Researcher: Which surface of the target does this antibody Fv cover? The target is a UDP-N-acetylglucosamine 2-epimerase from a hydrothermal vent metagenome, possibly just one domain of it.

Target sequence: MLGPVRQEVLSGYSNKSKFDKLNTKLKYFEDTQIVDDDYVQAATFSNTCRSKGVQGSHIDFLICAVAFRLKSEIFTTDNDFSYYEKHIPIQLFKM

Starting design: VH: EVKLEESGGGLVQPGGSMKLSCAASGFDVSRSFMDWVRQSPEKGLEWVAEIRRLTNEIAIHYAESVKGRFTVSRDDSKSSVYLQMNSLRAEDTGIYYCSGNLFDYWGQGTLVTVSA VL: QVVLTQSPGIMSASPGEKVTITCSASSSNGLIYWFQQKPGTSPKLWIYSIFYKASGVPARFRGSGSGTSYSLTISRMEAEDAATYYCQQLKDGLRTFGGGTKLEIK

Modeller: It covers a helical face running from Asp37 to Lys52, a patch around Phe68 and Lys71, and the stretch from Glu85 to Lys94, where a helix gives way to a loop. H: and L: mark the binder's heavy and light chains, each numbered sequentially, and unprefixed residues belong to the target. All structures and outcomes here are computed predictions, untested by experiment.

Researcher: In CDR-H2, H:Leu54 rests against Glu85 and Lys86, and its backbone hydrogen-bonds to Lys94. What does H:Leu54Val do?

Modeller: The variant is predicted to bind more weakly. Valine keeps only the Glu85 contact, and H:Arg52 loses its hydrogen bond to the Ile90 backbone. The shorter side chain probably seats the loop less well.

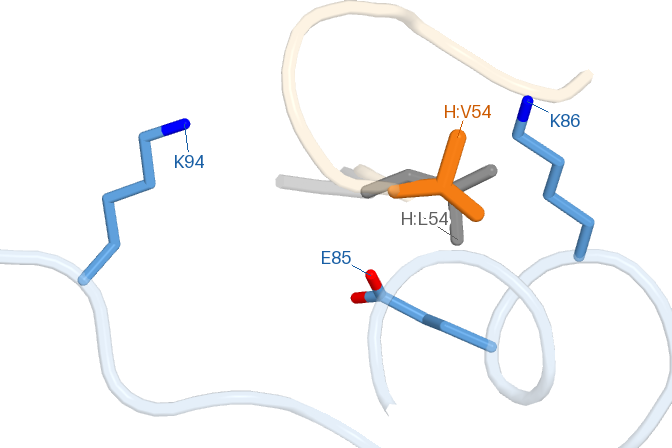
H:Leu54Val beside Glu85, Lys86 and Lys94, with the old side chain gray, the new one orange and target residues blue. Only one of the repeated predictions is pictured each time, with dashes for its possible hydrogen bonds; the discussion ignores those that don't recur across predictions.

Researcher: What about L:Ala54Gly in CDR-L2, where the alanine has no steady target contact?

Modeller: Predicted binding is about the same. Glycine makes no lasting contact either, so the methyl group seems dispensable. The starting design remains the running best.

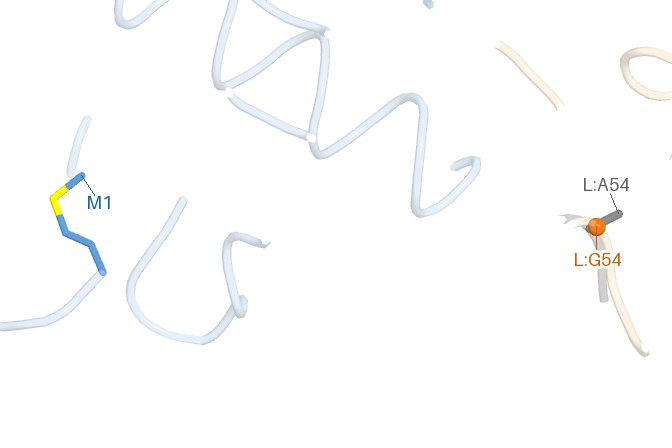
L:Ala54Gly, with the target's Met1.

Researcher: Suppose H:Leu54His puts a polar ring where leucine meets Glu85 and Lys86.

Modeller: That is expected to be a weaker binder. Its placement on the target is uncertain, so contacts cannot explain the result. A flat ring may be a poor substitute for leucine's shape.

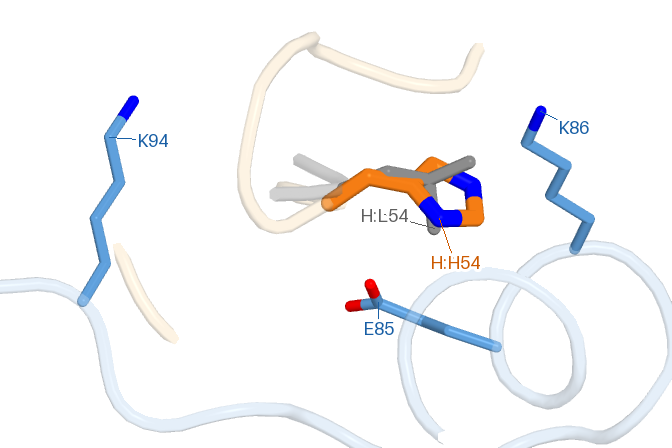
H:Leu54His, with Glu85, Lys86 and Lys94.

Researcher: And H:Leu54Tyr, replacing the same leucine with a larger ring?

Modeller: Predicted binding is weaker. Tyrosine touches both Glu85 and Lys86, but the bond to Lys94 is gone, and H:Arg52 trades its hydrogen bond to the Glu85 backbone for a salt bridge with that residue. Leucine's particular shape may set how the loop sits, so it stays.

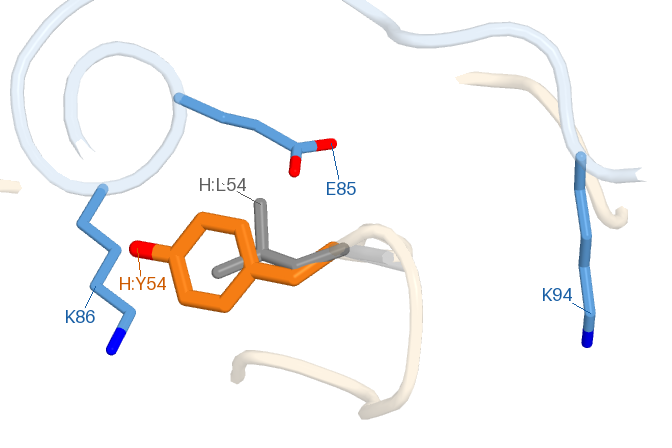
H:Leu54Tyr, with Glu85, Lys86 and Lys94.

Researcher: Next door, H:Thr55 hydrogen-bonds to Glu85 through both backbone and side chain. How does H:Thr55Ser fare?

Modeller: It is predicted to be harmless, though no improvement, and threonine is retained. Serine preserves the same bonds, which suggests that the hydroxyl matters more than the methyl.

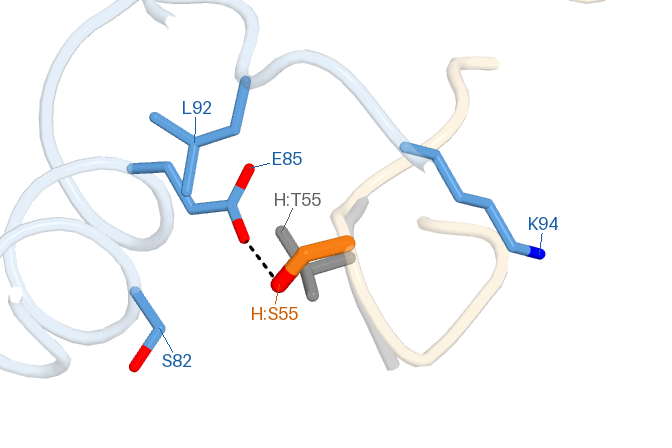
H:Thr55Ser, with Ser82, Glu85, Leu92 and Lys94.

Researcher: H:Asn101 in CDR-H3 only grazes Lys71. What happens with H:Asn101Tyr?

Modeller: Predicted binding hardly changes. Tyrosine lies against Lys71 and hydrogen-bonds to its backbone, but the added contact brings no evident benefit. The running best keeps asparagine.

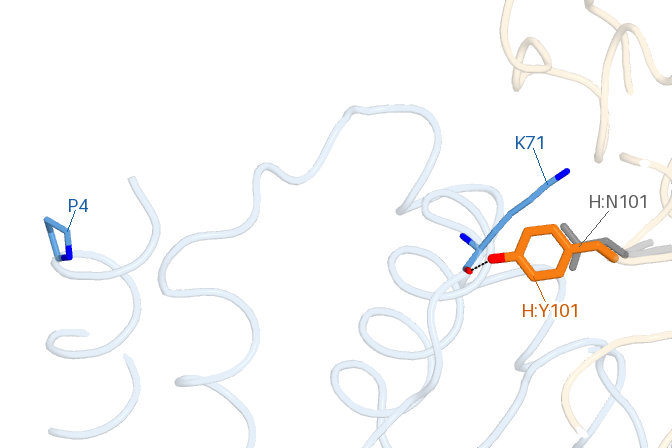
H:Asn101Tyr, with Pro4 and Lys71.

Researcher: In CDR-L2, L:Ser49 hydrogen-bonds to Gln41 and touches Phe68. What is the prediction for L:Ser49Arg?

Modeller: It is predicted to bind much more weakly, and the complex has no reliable arrangement. Arginine is probably too long for the space serine occupies, and its charge may be unwelcome near Arg69.

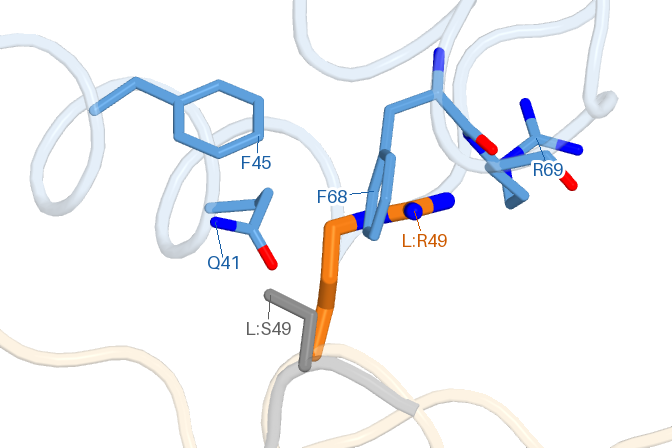
L:Ser49Arg laid onto the earlier design's pose, with Gln41, Phe45, Phe68 and Arg69.

Researcher: H:Asn56 in CDR-H2 makes no persistent target contact. What comes of H:Asn56Asp?

Modeller: This variant is predicted to bind more tightly and becomes the running best. Aspartate brushes Lys94, and L:Leu90 gains a contact with Pro89. A negative charge near the lysine plausibly helps, although no salt bridge appears.

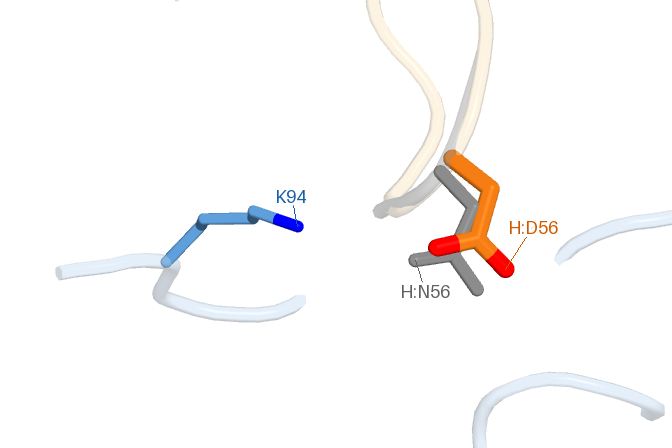
H:Asn56Asp, with Lys94.

Researcher: H:Asp104 in CDR-H3 lies against Lys71 and forms a salt bridge with it. How about H:Asp104Gly?

Modeller: Predicted binding is far weaker, with no dependable placement on the target. Glycine removes the lysine's charged partner and may also loosen the loop. Aspartate stays.

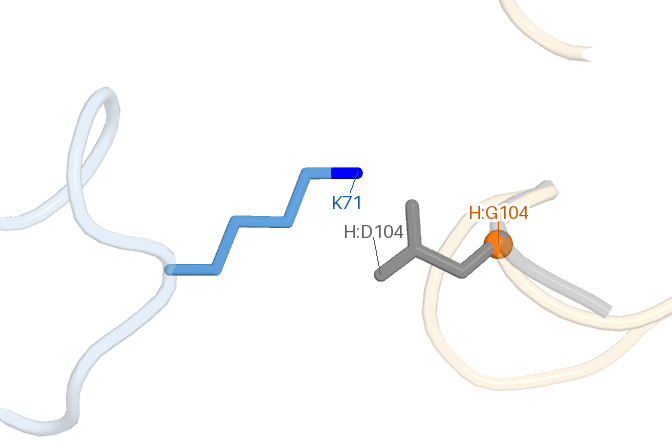
H:Asp104Gly laid onto the earlier design's pose, with Lys71.

Researcher: L:Phe51 in CDR-L2 sits against Asp37 and Val40. What does L:Phe51Pro do?

Modeller: It is predicted to be helpful and is carried forward with H:Asp56. Proline touches only Asp37, but the backbones of L:Ser49 and L:Ile50 now hydrogen-bond to Gln41, and L:Asn29 reaches Ser51. The smaller, rigid residue may let the loop settle closer to the helix.

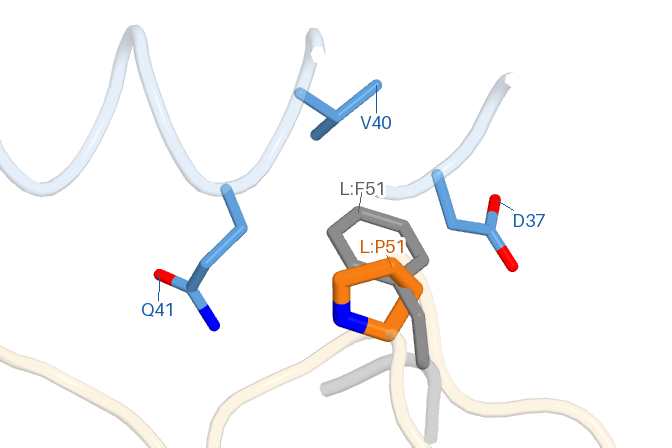
L:Phe51Pro, with Asp37, Val40 and Gln41.

Researcher: And L:Leu94Val in CDR-L3, where leucine has no stable contact with the target?

Modeller: Predicted binding is essentially unchanged. Valine also stays clear of the target, which probably explains the indifference. The running best is unaltered.

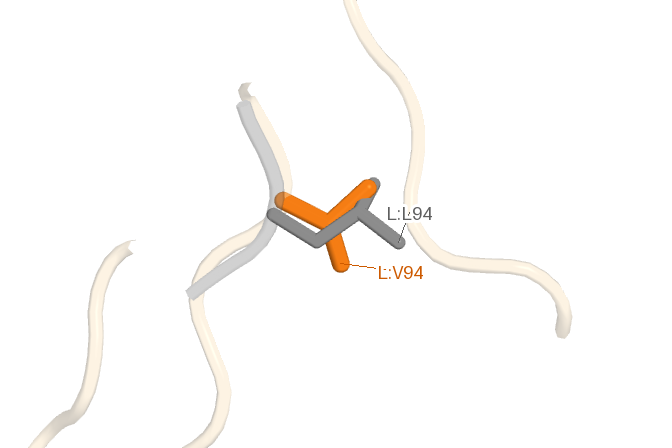
L:Leu94Val, with no target residue close enough to draw.

Researcher: H:Arg52 in CDR-H2 hydrogen-bonds to the backbones of Glu85 and Ile90. What follows from H:Arg52Tyr?

Modeller: The variant is expected to be a much weaker binder, and its position on the target is unresolved. Arginine can donate hydrogen bonds to separate backbone carbonyls at once, something tyrosine is unlikely to reproduce.

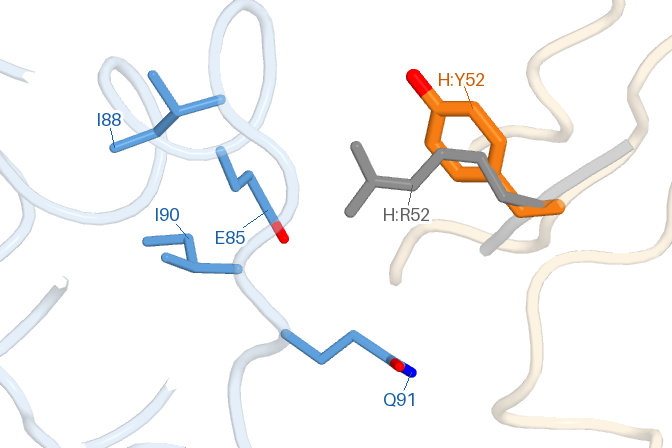
H:Arg52Tyr laid onto the earlier design's pose, with Glu85, Ile88, Ile90 and Gln91.

Researcher: What if H:Arg52Thr replaces that backbone-bonding arginine with a small polar residue?

Modeller: It is predicted to be very harmful. Threonine makes no lasting target contact, presumably because it falls short. Both substitutions suggest a need for arginine's reach and its charged, hydrogen-donating tip, so it is kept.

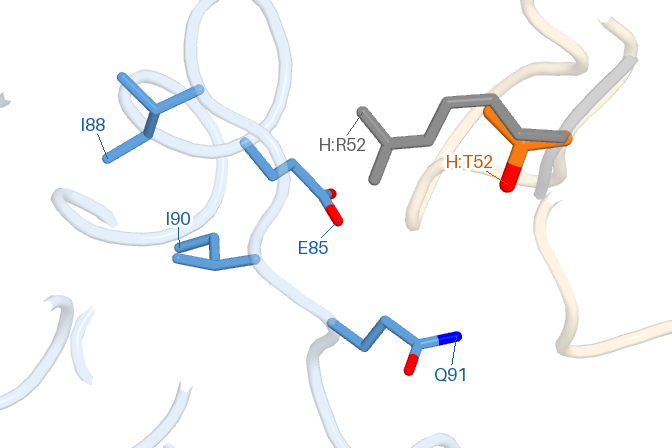
H:Arg52Thr, with Glu85, Ile88, Ile90 and Gln91.

Researcher: In the running best, L:Leu31 in CDR-L1 nestles against Thr44, Phe45 and Pro89. How does its isomer fare, in L:Leu31Ile?

Modeller: Predicted binding is weaker. Isoleucine keeps Phe45 and Pro89 but loses Thr44. The backbone bonds from L:Ser49 and L:Ile50 to Gln41 also go, as does the bond from L:Tyr52 to the Ala65 backbone. Branching nearer the main chain may shift how the light chain sits, and leucine stays.

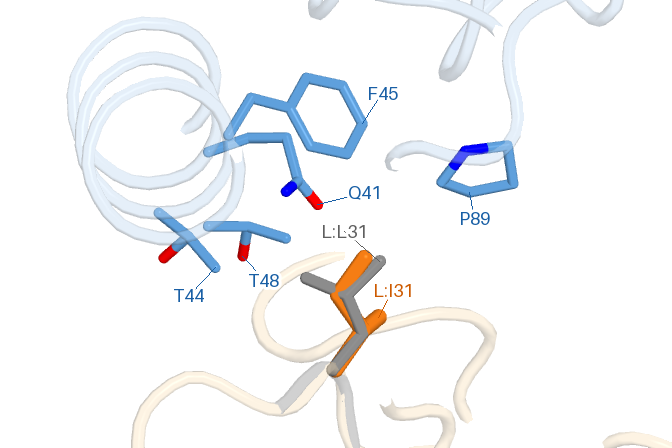
L:Leu31Ile, with Gln41, Thr44, Phe45, Thr48 and Pro89.

Researcher: With H:Asp56 and L:Pro51 in place, H:Leu54 touches only Glu85. What does H:Leu54Val do in this setting?

Modeller: Here too it is predicted to bind more weakly. Valine holds the Glu85 contact, but the H:Thr55 backbone loses its hydrogen bond to Lys94. This fits the idea that leucine helps position its neighbours.

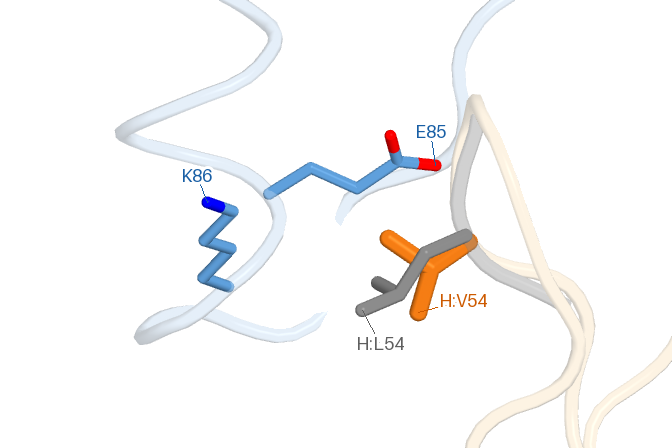
H:Leu54Val, with Glu85 and Lys86.

Researcher: H:Leu102 in CDR-H3 leans on Phe68. What about H:Leu102Gln?

Modeller: Predicted binding is stronger, making this the running best. Glutamine gives up Phe68 and hydrogen-bonds to the Pro89 backbone. H:Asp104 loses its close packing with Lys71 while keeping the salt bridge, and L:Ser49 loses its backbone bond to Gln41. Satisfying the proline's carbonyl apparently outweighs those losses.

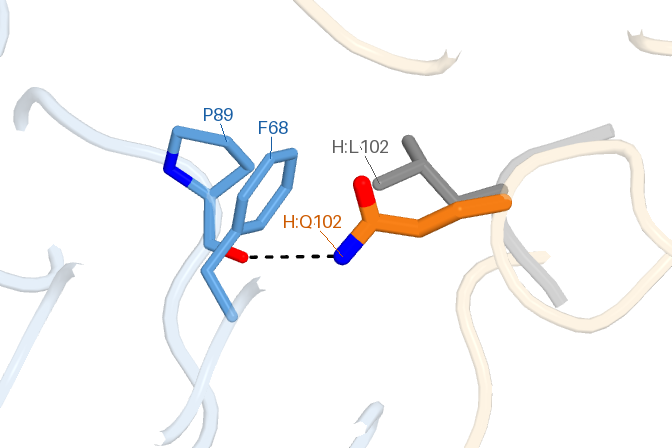
H:Leu102Gln, with Phe68 and Pro89.

Researcher: L:Ile32 in CDR-L1 has no steady hold on the target. Does L:Ile32Met change anything?

Modeller: It is predicted to be harmless, without a gain, so isoleucine remains. Methionine finds no regular contact either, and seems to be a tolerated swap away from the interface.

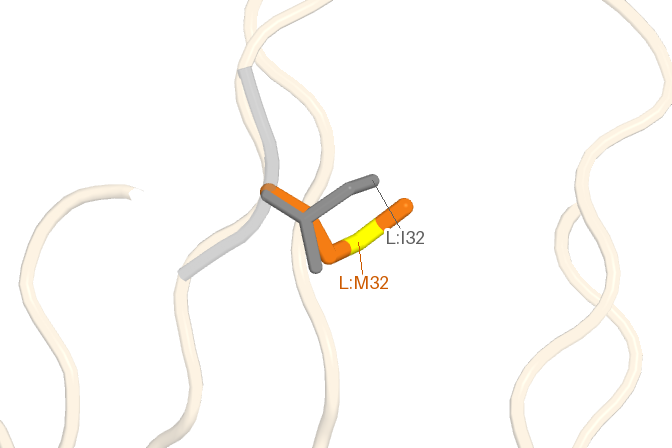
L:Ile32Met, with no target residue close enough to draw.

Researcher: L:Leu94 still makes no steady target contact. How does L:Leu94Val compare now that H:Gln102 is present?

Modeller: It is expected to bind about as well as the running best. Valine again stays off the target, and is not adopted.

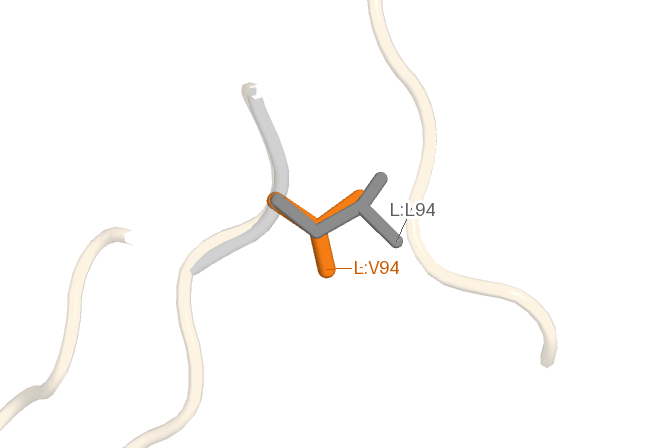
L:Leu94Val, shown without target residues because none is near enough.

Researcher: Which design is best overall?

Modeller: The one carrying H:Asn56Asp + H:Leu102Gln + L:Phe51Pro. It is predicted to bind much more tightly than the starting design, with moderate confidence in the modelled interface.

Final design: VH: EVKLEESGGGLVQPGGSMKLSCAASGFDVSRSFMDWVRQSPEKGLEWVAEIRRLTDEIAIHYAESVKGRFTVSRDDSKSSVYLQMNSLRAEDTGIYYCSGNQFDYWGQGTLVTVSA VL: QVVLTQSPGIMSASPGEKVTITCSASSSNGLIYWFQQKPGTSPKLWIYSIPYKASGVPARFRGSGSGTSYSLTISRMEAEDAATYYCQQLKDGLRTFGGGTKLEIK

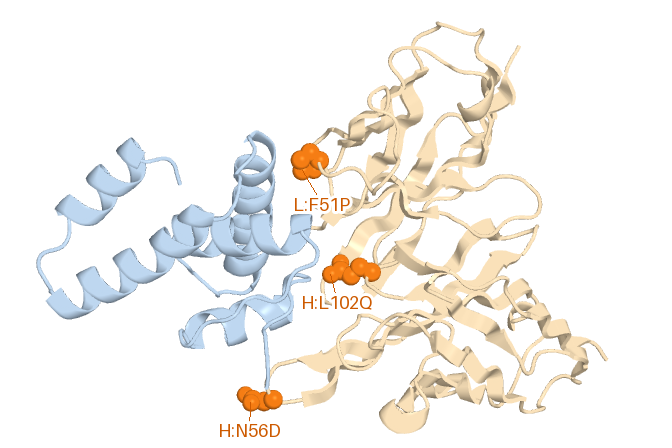
The whole final complex, with the target pale blue, the binder pale orange and the side chains that differ from the start as orange spheres.

Researcher: So what does this target want from a binder?

Modeller: Along the stretch from Glu85 to Lys94, the predictions favor side chains that bond to the target's backbone: H:Arg52 for Glu85 and Ile90, and H:Gln102 for Pro89. They also favor leucine at H:54, a small hydroxyl residue at H:55, and acidic residues at H:56 and H:104, facing Lys94 and Lys71.

On the helical face, they favor L:Leu31 against Phe45 and Pro89, a small L:Ser49 beside Gln41, and L:Pro51 by Asp37. The modelled interface also includes L:Tyr48 and L:Tyr52 around Phe68 and Arg69, H:Phe33 on Pro89, and salt bridges from H:Arg31 and H:Arg53 to Glu73 and from L:Asp92 to Lys52, though no variant tests these.

The predictions argue most strongly against replacing H:Arg52, removing the acid at H:104 or crowding L:49 with arginine. They also disfavor rings at H:54, and swapping leucine for valine there or for isoleucine at L:31, however conservative those changes look.